# Interface mutations in a minibinder against a DUF2087 domain-containing protein

The target is a DUF2087 domain-containing protein from Mycoplasmatota.

Target sequence: MKFDISDDDFNAFLETYVLSRTPLKFKEVPAKEKRKYMMLCMIIHHIDPTKIYHEFELNDILKPMVDDYVMIRRYLVDYGFLNREIDGSKYWVDCDLTEYSKFNKA

Starting binder sequence: SEFVASMSKEELERYLEMSPEEQEAYVPYKRRRSRTQELFHDQIWALEQALEREGPGGPGAAELREQLEAAKARLIEFLRQRQ

Predicted structure:
Amino acid sequence: MKFDISDDDFNAFLETYVLSRTPLKFKEVPAKEKRKYMMLCMIIHHIDPTKIYHEFELNDILKPMVDDYVMIRRYLVDYGFLNREIDGSKYWVDCDLTEYSKFNKA
Amino acid sequence: SEFVASMSKEELERYLEMSPEEQEAYVPYKRRRSRTQELFHDQIWALEQALEREGPGGPGAAELREQLEAAKARLIEFLRQRQ
Repeated sequence: MKFDISDDDFNAFLETYVLSRTPLKFKEVPAKEKRKYMMLCMIIHHIDPTKIYHEFELNDILKPMVDDYVMIRRYLVDYGFLNREIDGSKYWVDCDLTEYSKFNKA
Repeated sequence: SEFVASMSKEELERYLEMSPEEQEAYVPYKRRRSRTQELFHDQIWALEQALEREGPGGPGAAELREQLEAAKARLIEFLRQRQ
């Protein structure tokens, strides 16, 4: 993981930024890197690691979760959760989801 | 450059110690890993197409579904490998 995230860090993030866990929904994209990273760690569990996505399919997953879903899609690539083709037409998971298991719990 | 940026500090140090011939042929670890992952996705795609052609009630559908699940499991295991 990119950051050392304590349970206290994650609980504070949940209280401040998460509107609902089922369905997953966020108040906004955090400005601070560590909080932004925790958001991405939660979102990645909603993306099928065995599927190649067109951009519109990925947008359909992200759009209900947050207003600025385009920014989140870019961060998922930039922080190394997803990889994509150079032309941006296809996306796929490129991380070990078990490293982020604590962010998948209700 | 994008080539250099794709390498860890340790990988870059090893690359810089290579001969010019070795450097010209060198493919960074992350790019090699990405090429390997593409093969897993190609296999899954081929099985999905075969299952679609077979149809849900076709005589080979159960075996194709089993092969598809196995291919997905292999990709998931590959993703768990250290990067």

All structures and outcomes described here are model predictions, not experimental measurements.

## Binder helices 3 and 4 and the target loops

Predicted affinity (R33H, L79F, R80K): a large decline from the starting design, which remains the parent for the next variant. In the parent, R33 has no stable partner, L79 grazes target P49 and V93 to D96, and R80 rests against target D96 and T98. The variant cannot be placed reliably on the target, and the loss cannot be assigned to any one mutation.

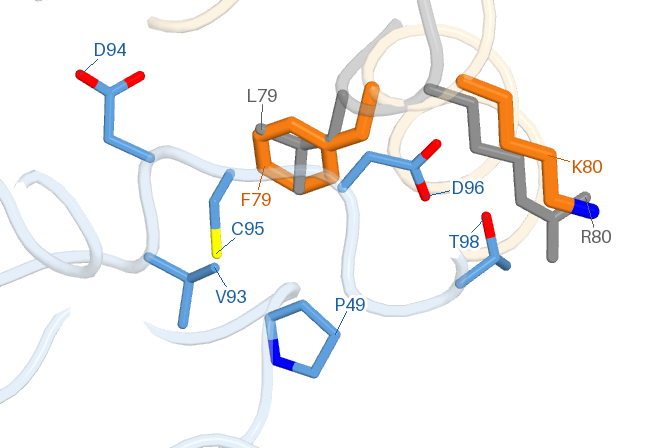
L79F and R80K near target P49, V93 to D96 and T98, with old side chains in gray, new ones in orange and target residues in blue. These views use one predicted model apiece and draw its polar contacts as dashes; the text follows the consensus of the predictions, so the two can differ.

Predicted binding with H41L and I76L worsens. L41 keeps the histidine's contact with target I52 and adds T50 and W92, while L76 meets target P49 and T50 as the isoleucine does. However, binder E38 now lies close to the like-charged target E85, and binder R80 loses target T98. These costs may outweigh the added packing.

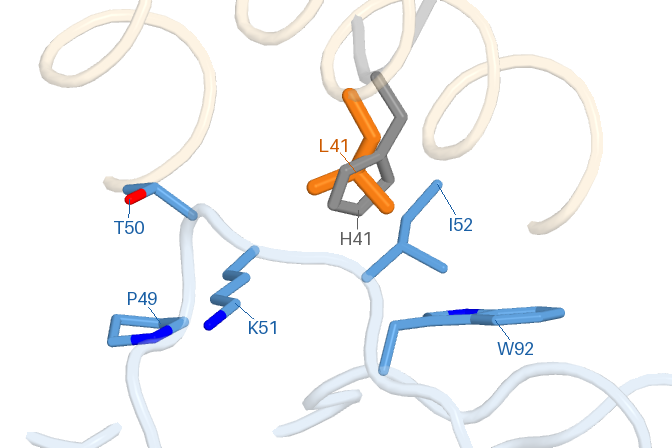
H41L beside target T50, I52 and W92.

L75Y and R80S make modelled binding much weaker. The parent sets L75 against target T50 and R80 against target D96 and T98, whereas the variant has no well-defined binding mode. Either the bulkier ring or the shorter serine could be responsible.

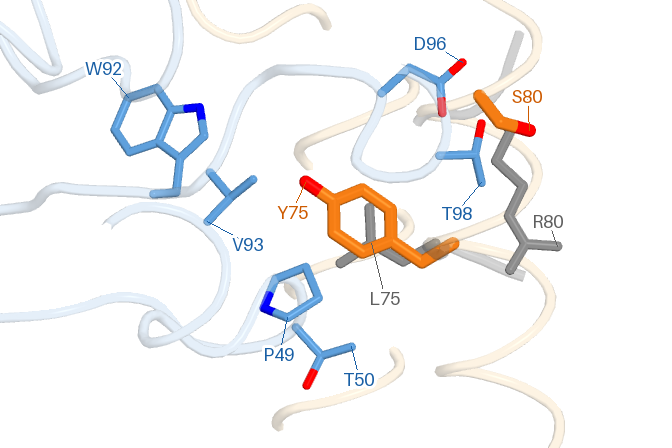
L75Y and R80S near target T50, D96 and T98.

Predicted affinity (E38M): an improvement over the parent. E38, on binder helix 3, has no persistent contact, but M38 lies against target I52 and W92. A flexible nonpolar side chain probably suits this hydrophobic patch better than a carboxylate does. Binder S34 also gains a hydrogen bond to target N83, and binder H41 reaches target K51. This variant becomes the parent.

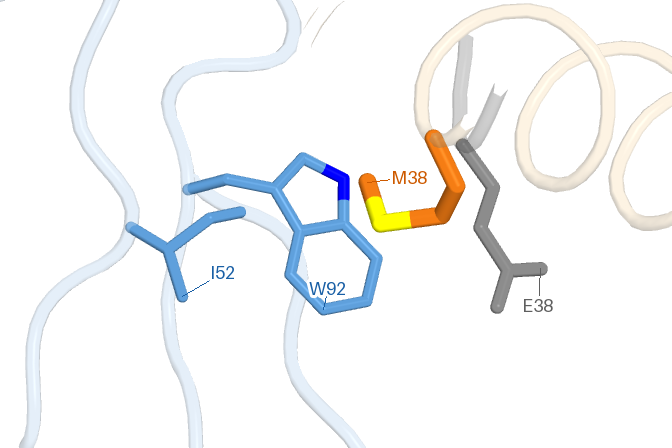
E38M beside target I52 and W92.

Computed binding with K72L worsens sharply. Both lysine and leucine touch target T50 from helix 4, but binder I76 loses its contact with T50, and binder S34 loses its hydrogen bond to target N83. The length or charge of lysine may help to seat the helix, although the contact at position 72 does not itself explain the drop.

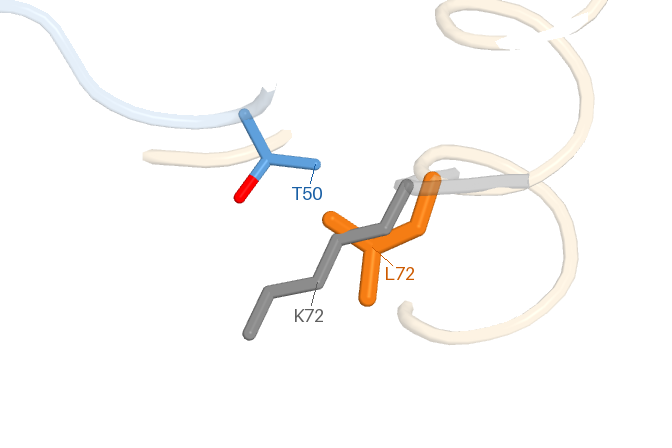
K72L beside target T50.

## Binder helix 1 and the contacts near target P49 and V93

E2V makes predicted binding essentially no different, and the mutation is not kept. E2, on helix 1, leans on target I86, which the shorter valine only brushes. A main-chain hydrogen bond forms between binder K9 and target D78 while the bond from binder S34 to target N83 disappears, so gains and losses may cancel.

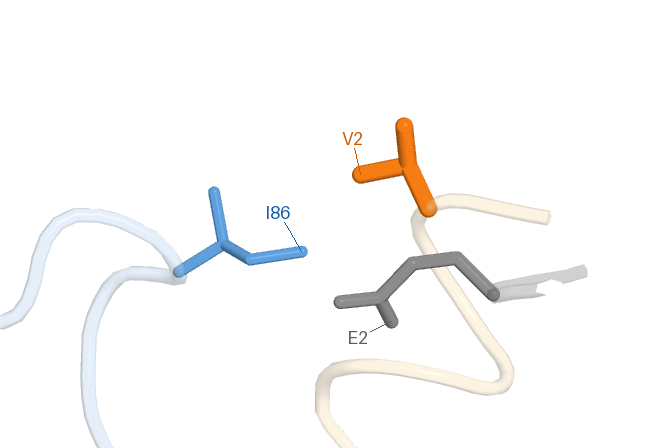
E2V beside target I86.

Predicted affinity (Q37R, I76T): a steep decline from the parent. Q37, on helix 3, hydrogen-bonds to the backbone of target V93 in the parent, and I76 covers target P49 and T50. No reliable complex emerges for the variant. The longer, charged arginine and the smaller, more polar threonine could each disturb these contacts.

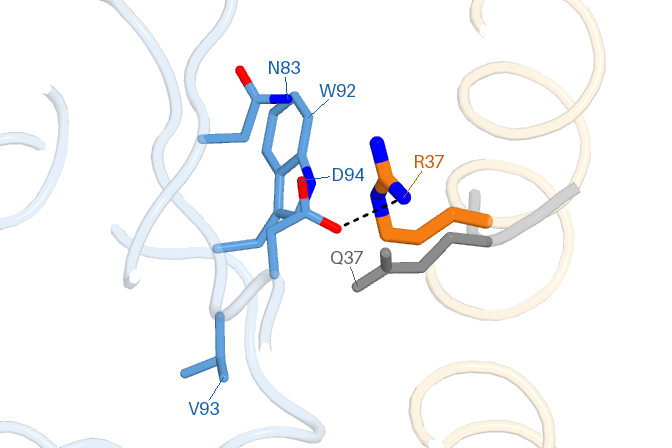
Q37R near target N83, W92, V93 and D94.

Modelled binding with L79Y worsens greatly. L79, near the end of helix 4, makes only glancing contacts. Y79 hydrogen-bonds to the backbone of target P49 and V93 and packs against both, as well as C95 and D96. These richer contacts do not account for the result, though fitting a large ring with a polar tip here may carry a cost.

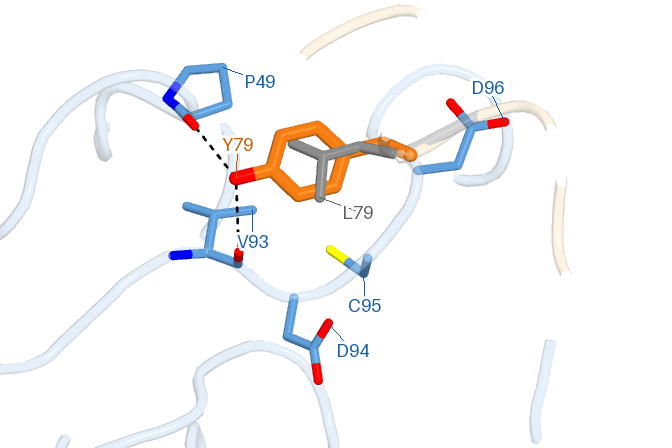
L79Y among target P49 and V93 to D96.

K72M makes expected binding far weaker. The parent's lysine lies against target T50, while the methionine variant finds no dependable placement. Methionine is unbranched and nearly as long as lysine, so this result and K72L together suggest that the charged amino group matters, even though no salt bridge to the target is seen.

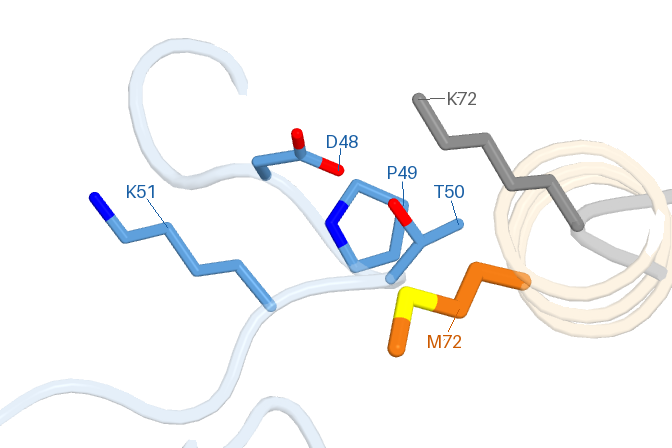
K72M, overlaid on the parent's pose, near target D48, P49, T50 and K51.

Predicted affinity (Q37N, M38W, L79N): a large decline from the parent. N37 keeps the bond to the target V93 backbone and adds hydrogen bonds to W92 and D94. W38 retains target W92 but loses I52, and N79 trades the leucine's light contacts for packing against target C95. The binder shifts, bringing its H41 to target W92 and V93 and its W45 to target I52, while contacts with target K51 and N83 are lost. The new arrangement appears to fit less well, but no single mutation can be blamed.

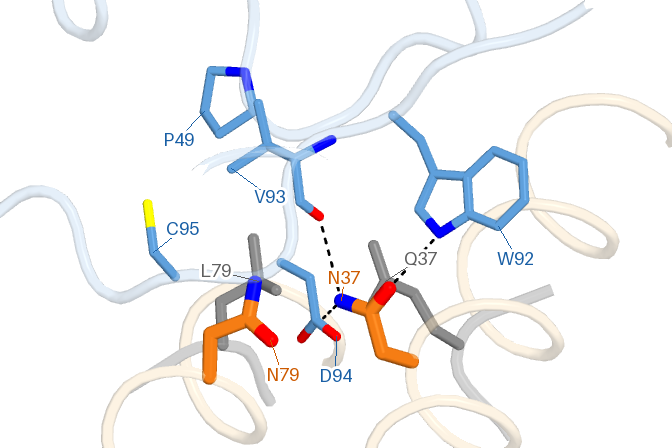
Q37N and L79N near target W92, V93, D94 and C95.

Computed binding with E2R, L79A and R80V worsens severely. In the parent, E2 meets target I86, L79 skims target P49 and V93 to D96, and R80 reaches target D96 and T98. The variant's position on the target is uncertain. Shortening neighboring side chains on helix 4 may remove support, but this cannot be separated from the charge reversal on helix 1.

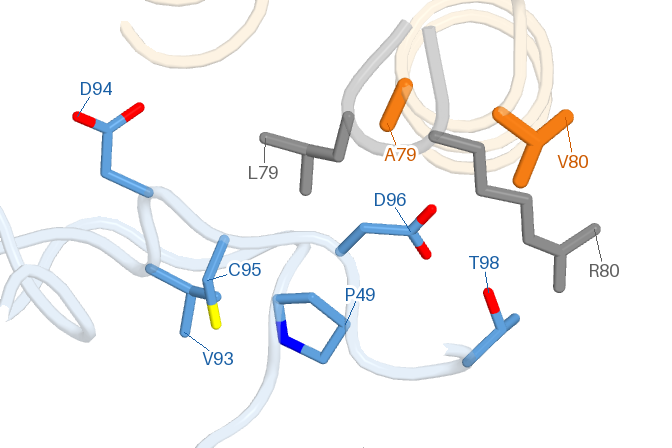
L79A and R80V near target P49, V93, D96 and T98.

I76A makes predicted binding much weaker. Isoleucine packs against target P49 and T50, whereas alanine maintains no contact, which suggests that this site needs nonpolar bulk. Binder S34 also loses its bond to target N83. New contacts from binder S8 and K9 to target D78 do not compensate, and the E38M design remains the parent.

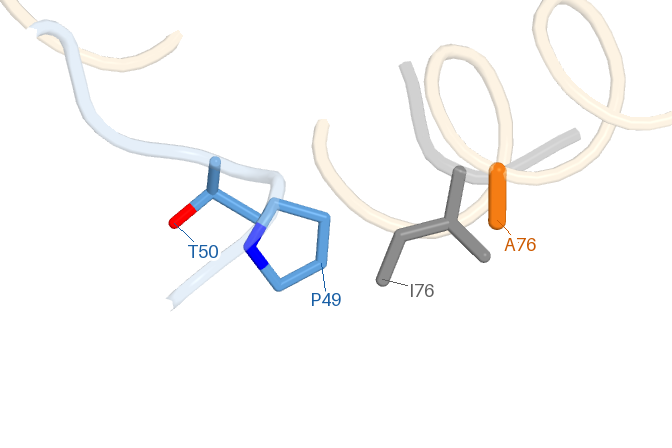
I76A beside target P49 and T50.

## The target surface from D78 to V93

Predicted affinity (S8G, S34Y): an improvement over the parent. On helix 3, the serine's hydrogen bond to target N83 gives way to one from Y34 to target E85, and the ring rests against target W92. In the binder loop, S8 has no stable contact, while G8 lightly touches target V77 and D78. Binder S6 gains target I86, and binder K9 gains packing and a backbone hydrogen bond with target D78. Tyrosine plausibly suits a site that is both aromatic and polar, and glycine may let the loop settle closer, but neither is tested alone. Both are carried forward.

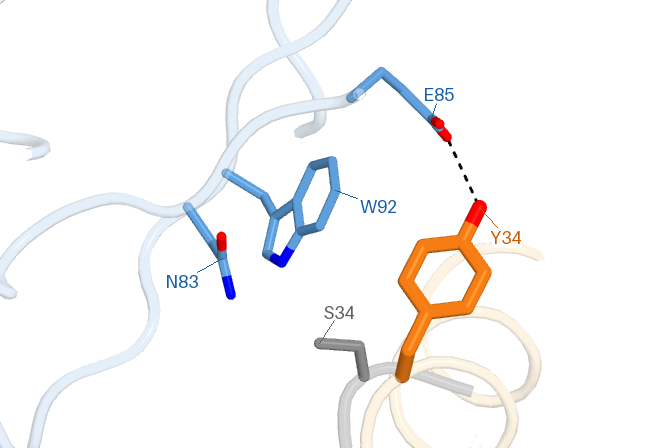
S34Y among target N83, E85 and W92.

Modelled binding with E2I, S6R and E10F improves. I2 and R6 stay against target I86, and R6 adds a salt bridge to target E85 and a backbone hydrogen bond to target R84. On helix 2, F10 gives up the glutamate's salt bridge to target K2 but preserves packing with target K2 and Y79 and the main-chain bond to target D78. Binder R33 loses a salt bridge to target D94. The arginine's new bonds and the more hydrophobic packing may together outweigh these losses. The parent now includes all three mutations.

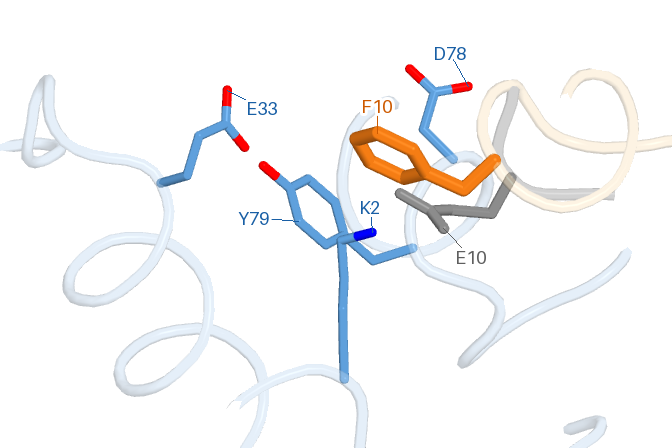
E10F beside target K2, D78 and Y79.

I2P, Q37R and R82K make computed binding weaker. P2 only grazes target I86, where isoleucine packs. R37 keeps the bond to the target V93 backbone, adds one to the P49 backbone and touches W92. Binder position 82 has no lasting contact with either side chain. Binder R6 and K9 lose their backbone hydrogen bonds to target R84 and D78, respectively, and binder L79 loses its packing with target V93. Proline may unsettle helix 1, or arginine may crowd its neighbors. The parent is retained.

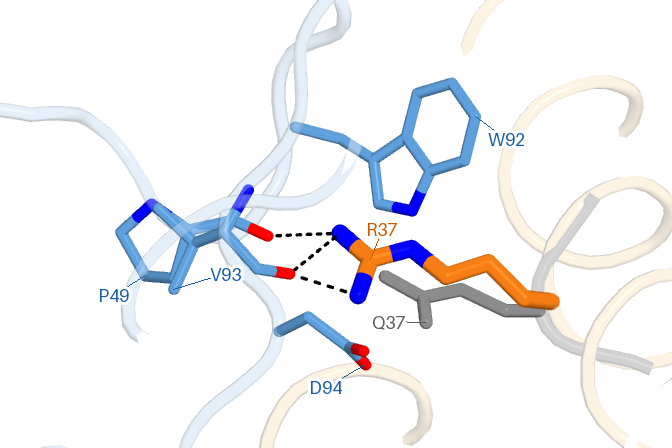
Q37R near target P49, W92 and V93.

## Binder helix 4 and the C terminus

Predicted affinity (E63D, E77A, R82K): no clear departure from the parent, which is kept. None of these positions engages the target steadily before or after mutation, which probably explains the tolerance.

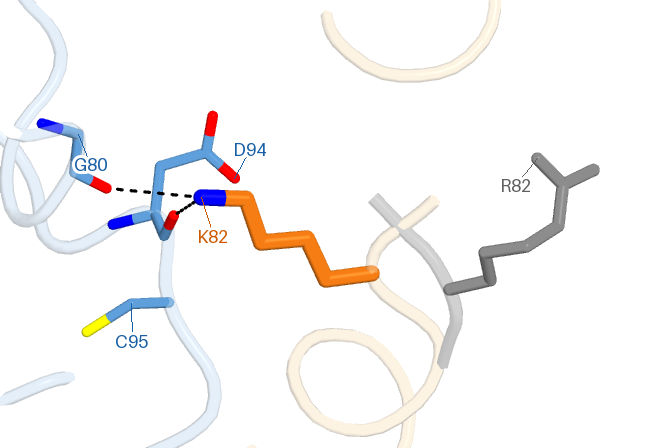
R82K shown with target G80, D94 and C95.

Predicted binding with R80M holds about level, and the parent is unchanged. Methionine lies against target D96 and T98 as arginine does, and binder R6 gains a hydrogen bond to the backbone of target R84. Side-chain reach therefore seems to matter more than positive charge at position 80.

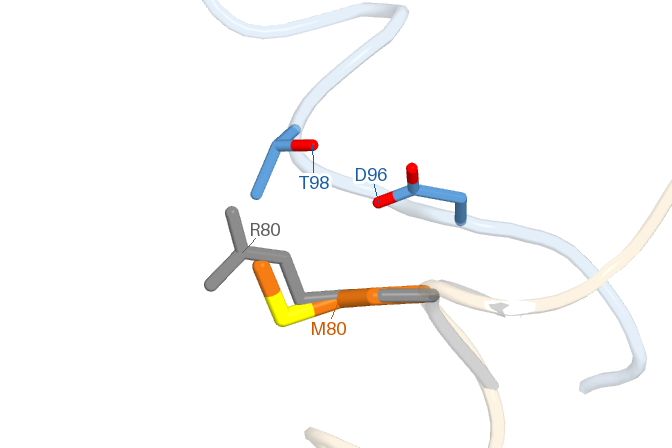
R80M beside target D96 and T98.

## The whole interface

The best design carries E2I, S6R, S8G, E10F, S34Y and E38M. It is predicted to bind far better than the starting design, and its interface is modelled with confidence.

Final binder sequence: SIFVARMGKFELERYLEMSPEEQEAYVPYKRRRYRTQMLFHDQIWALEQALEREGPGGPGAAELREQLEAAKARLIEFLRQRQ

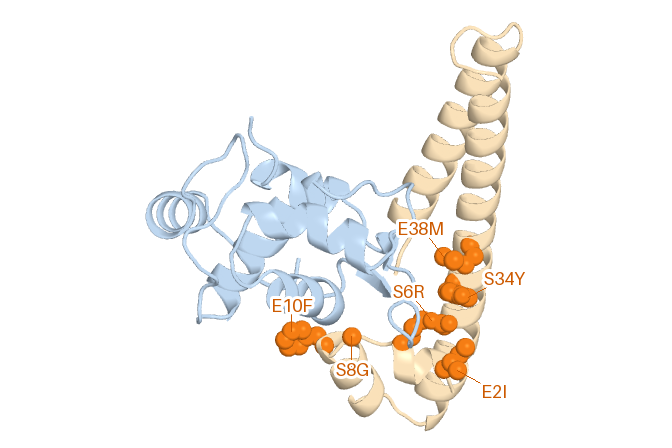
The final complex, with the target in pale blue, the binder in pale orange and side chains that differ from the start as orange spheres.

On helix 3, the predictions favor covering target I52 and W92. Methionine at binder position 38 is the only gain traced to a single mutation. Around it, Y34 combines aromatic packing with a hydrogen bond to target E85, H41 covers target T50 to I52, and K30 pairs with target D94. Glutamine at 37 bonds to the target V93 backbone, and its replacements, tested only in combinations, all accompany declines.

Near the binder's N terminus, the favored set comprises I2 and A5 against target I86, a positive R6 by target E85, a small G8, and an aromatic F10 against target K2 and Y79. Binder K9 and F10 add backbone hydrogen bonds with target D78.

On helix 4, the predictions favor lysine at 72, aliphatic bulk at 75 and 76 against the target's P49 and T50 loop, leucine at 79 by target V93, and a long side chain such as arginine or methionine at 80. They argue against leucine or methionine at 72, alanine at 76, tyrosine at 79 and an acidic residue at 38, and against treating extra contacts alone as evidence of a better design.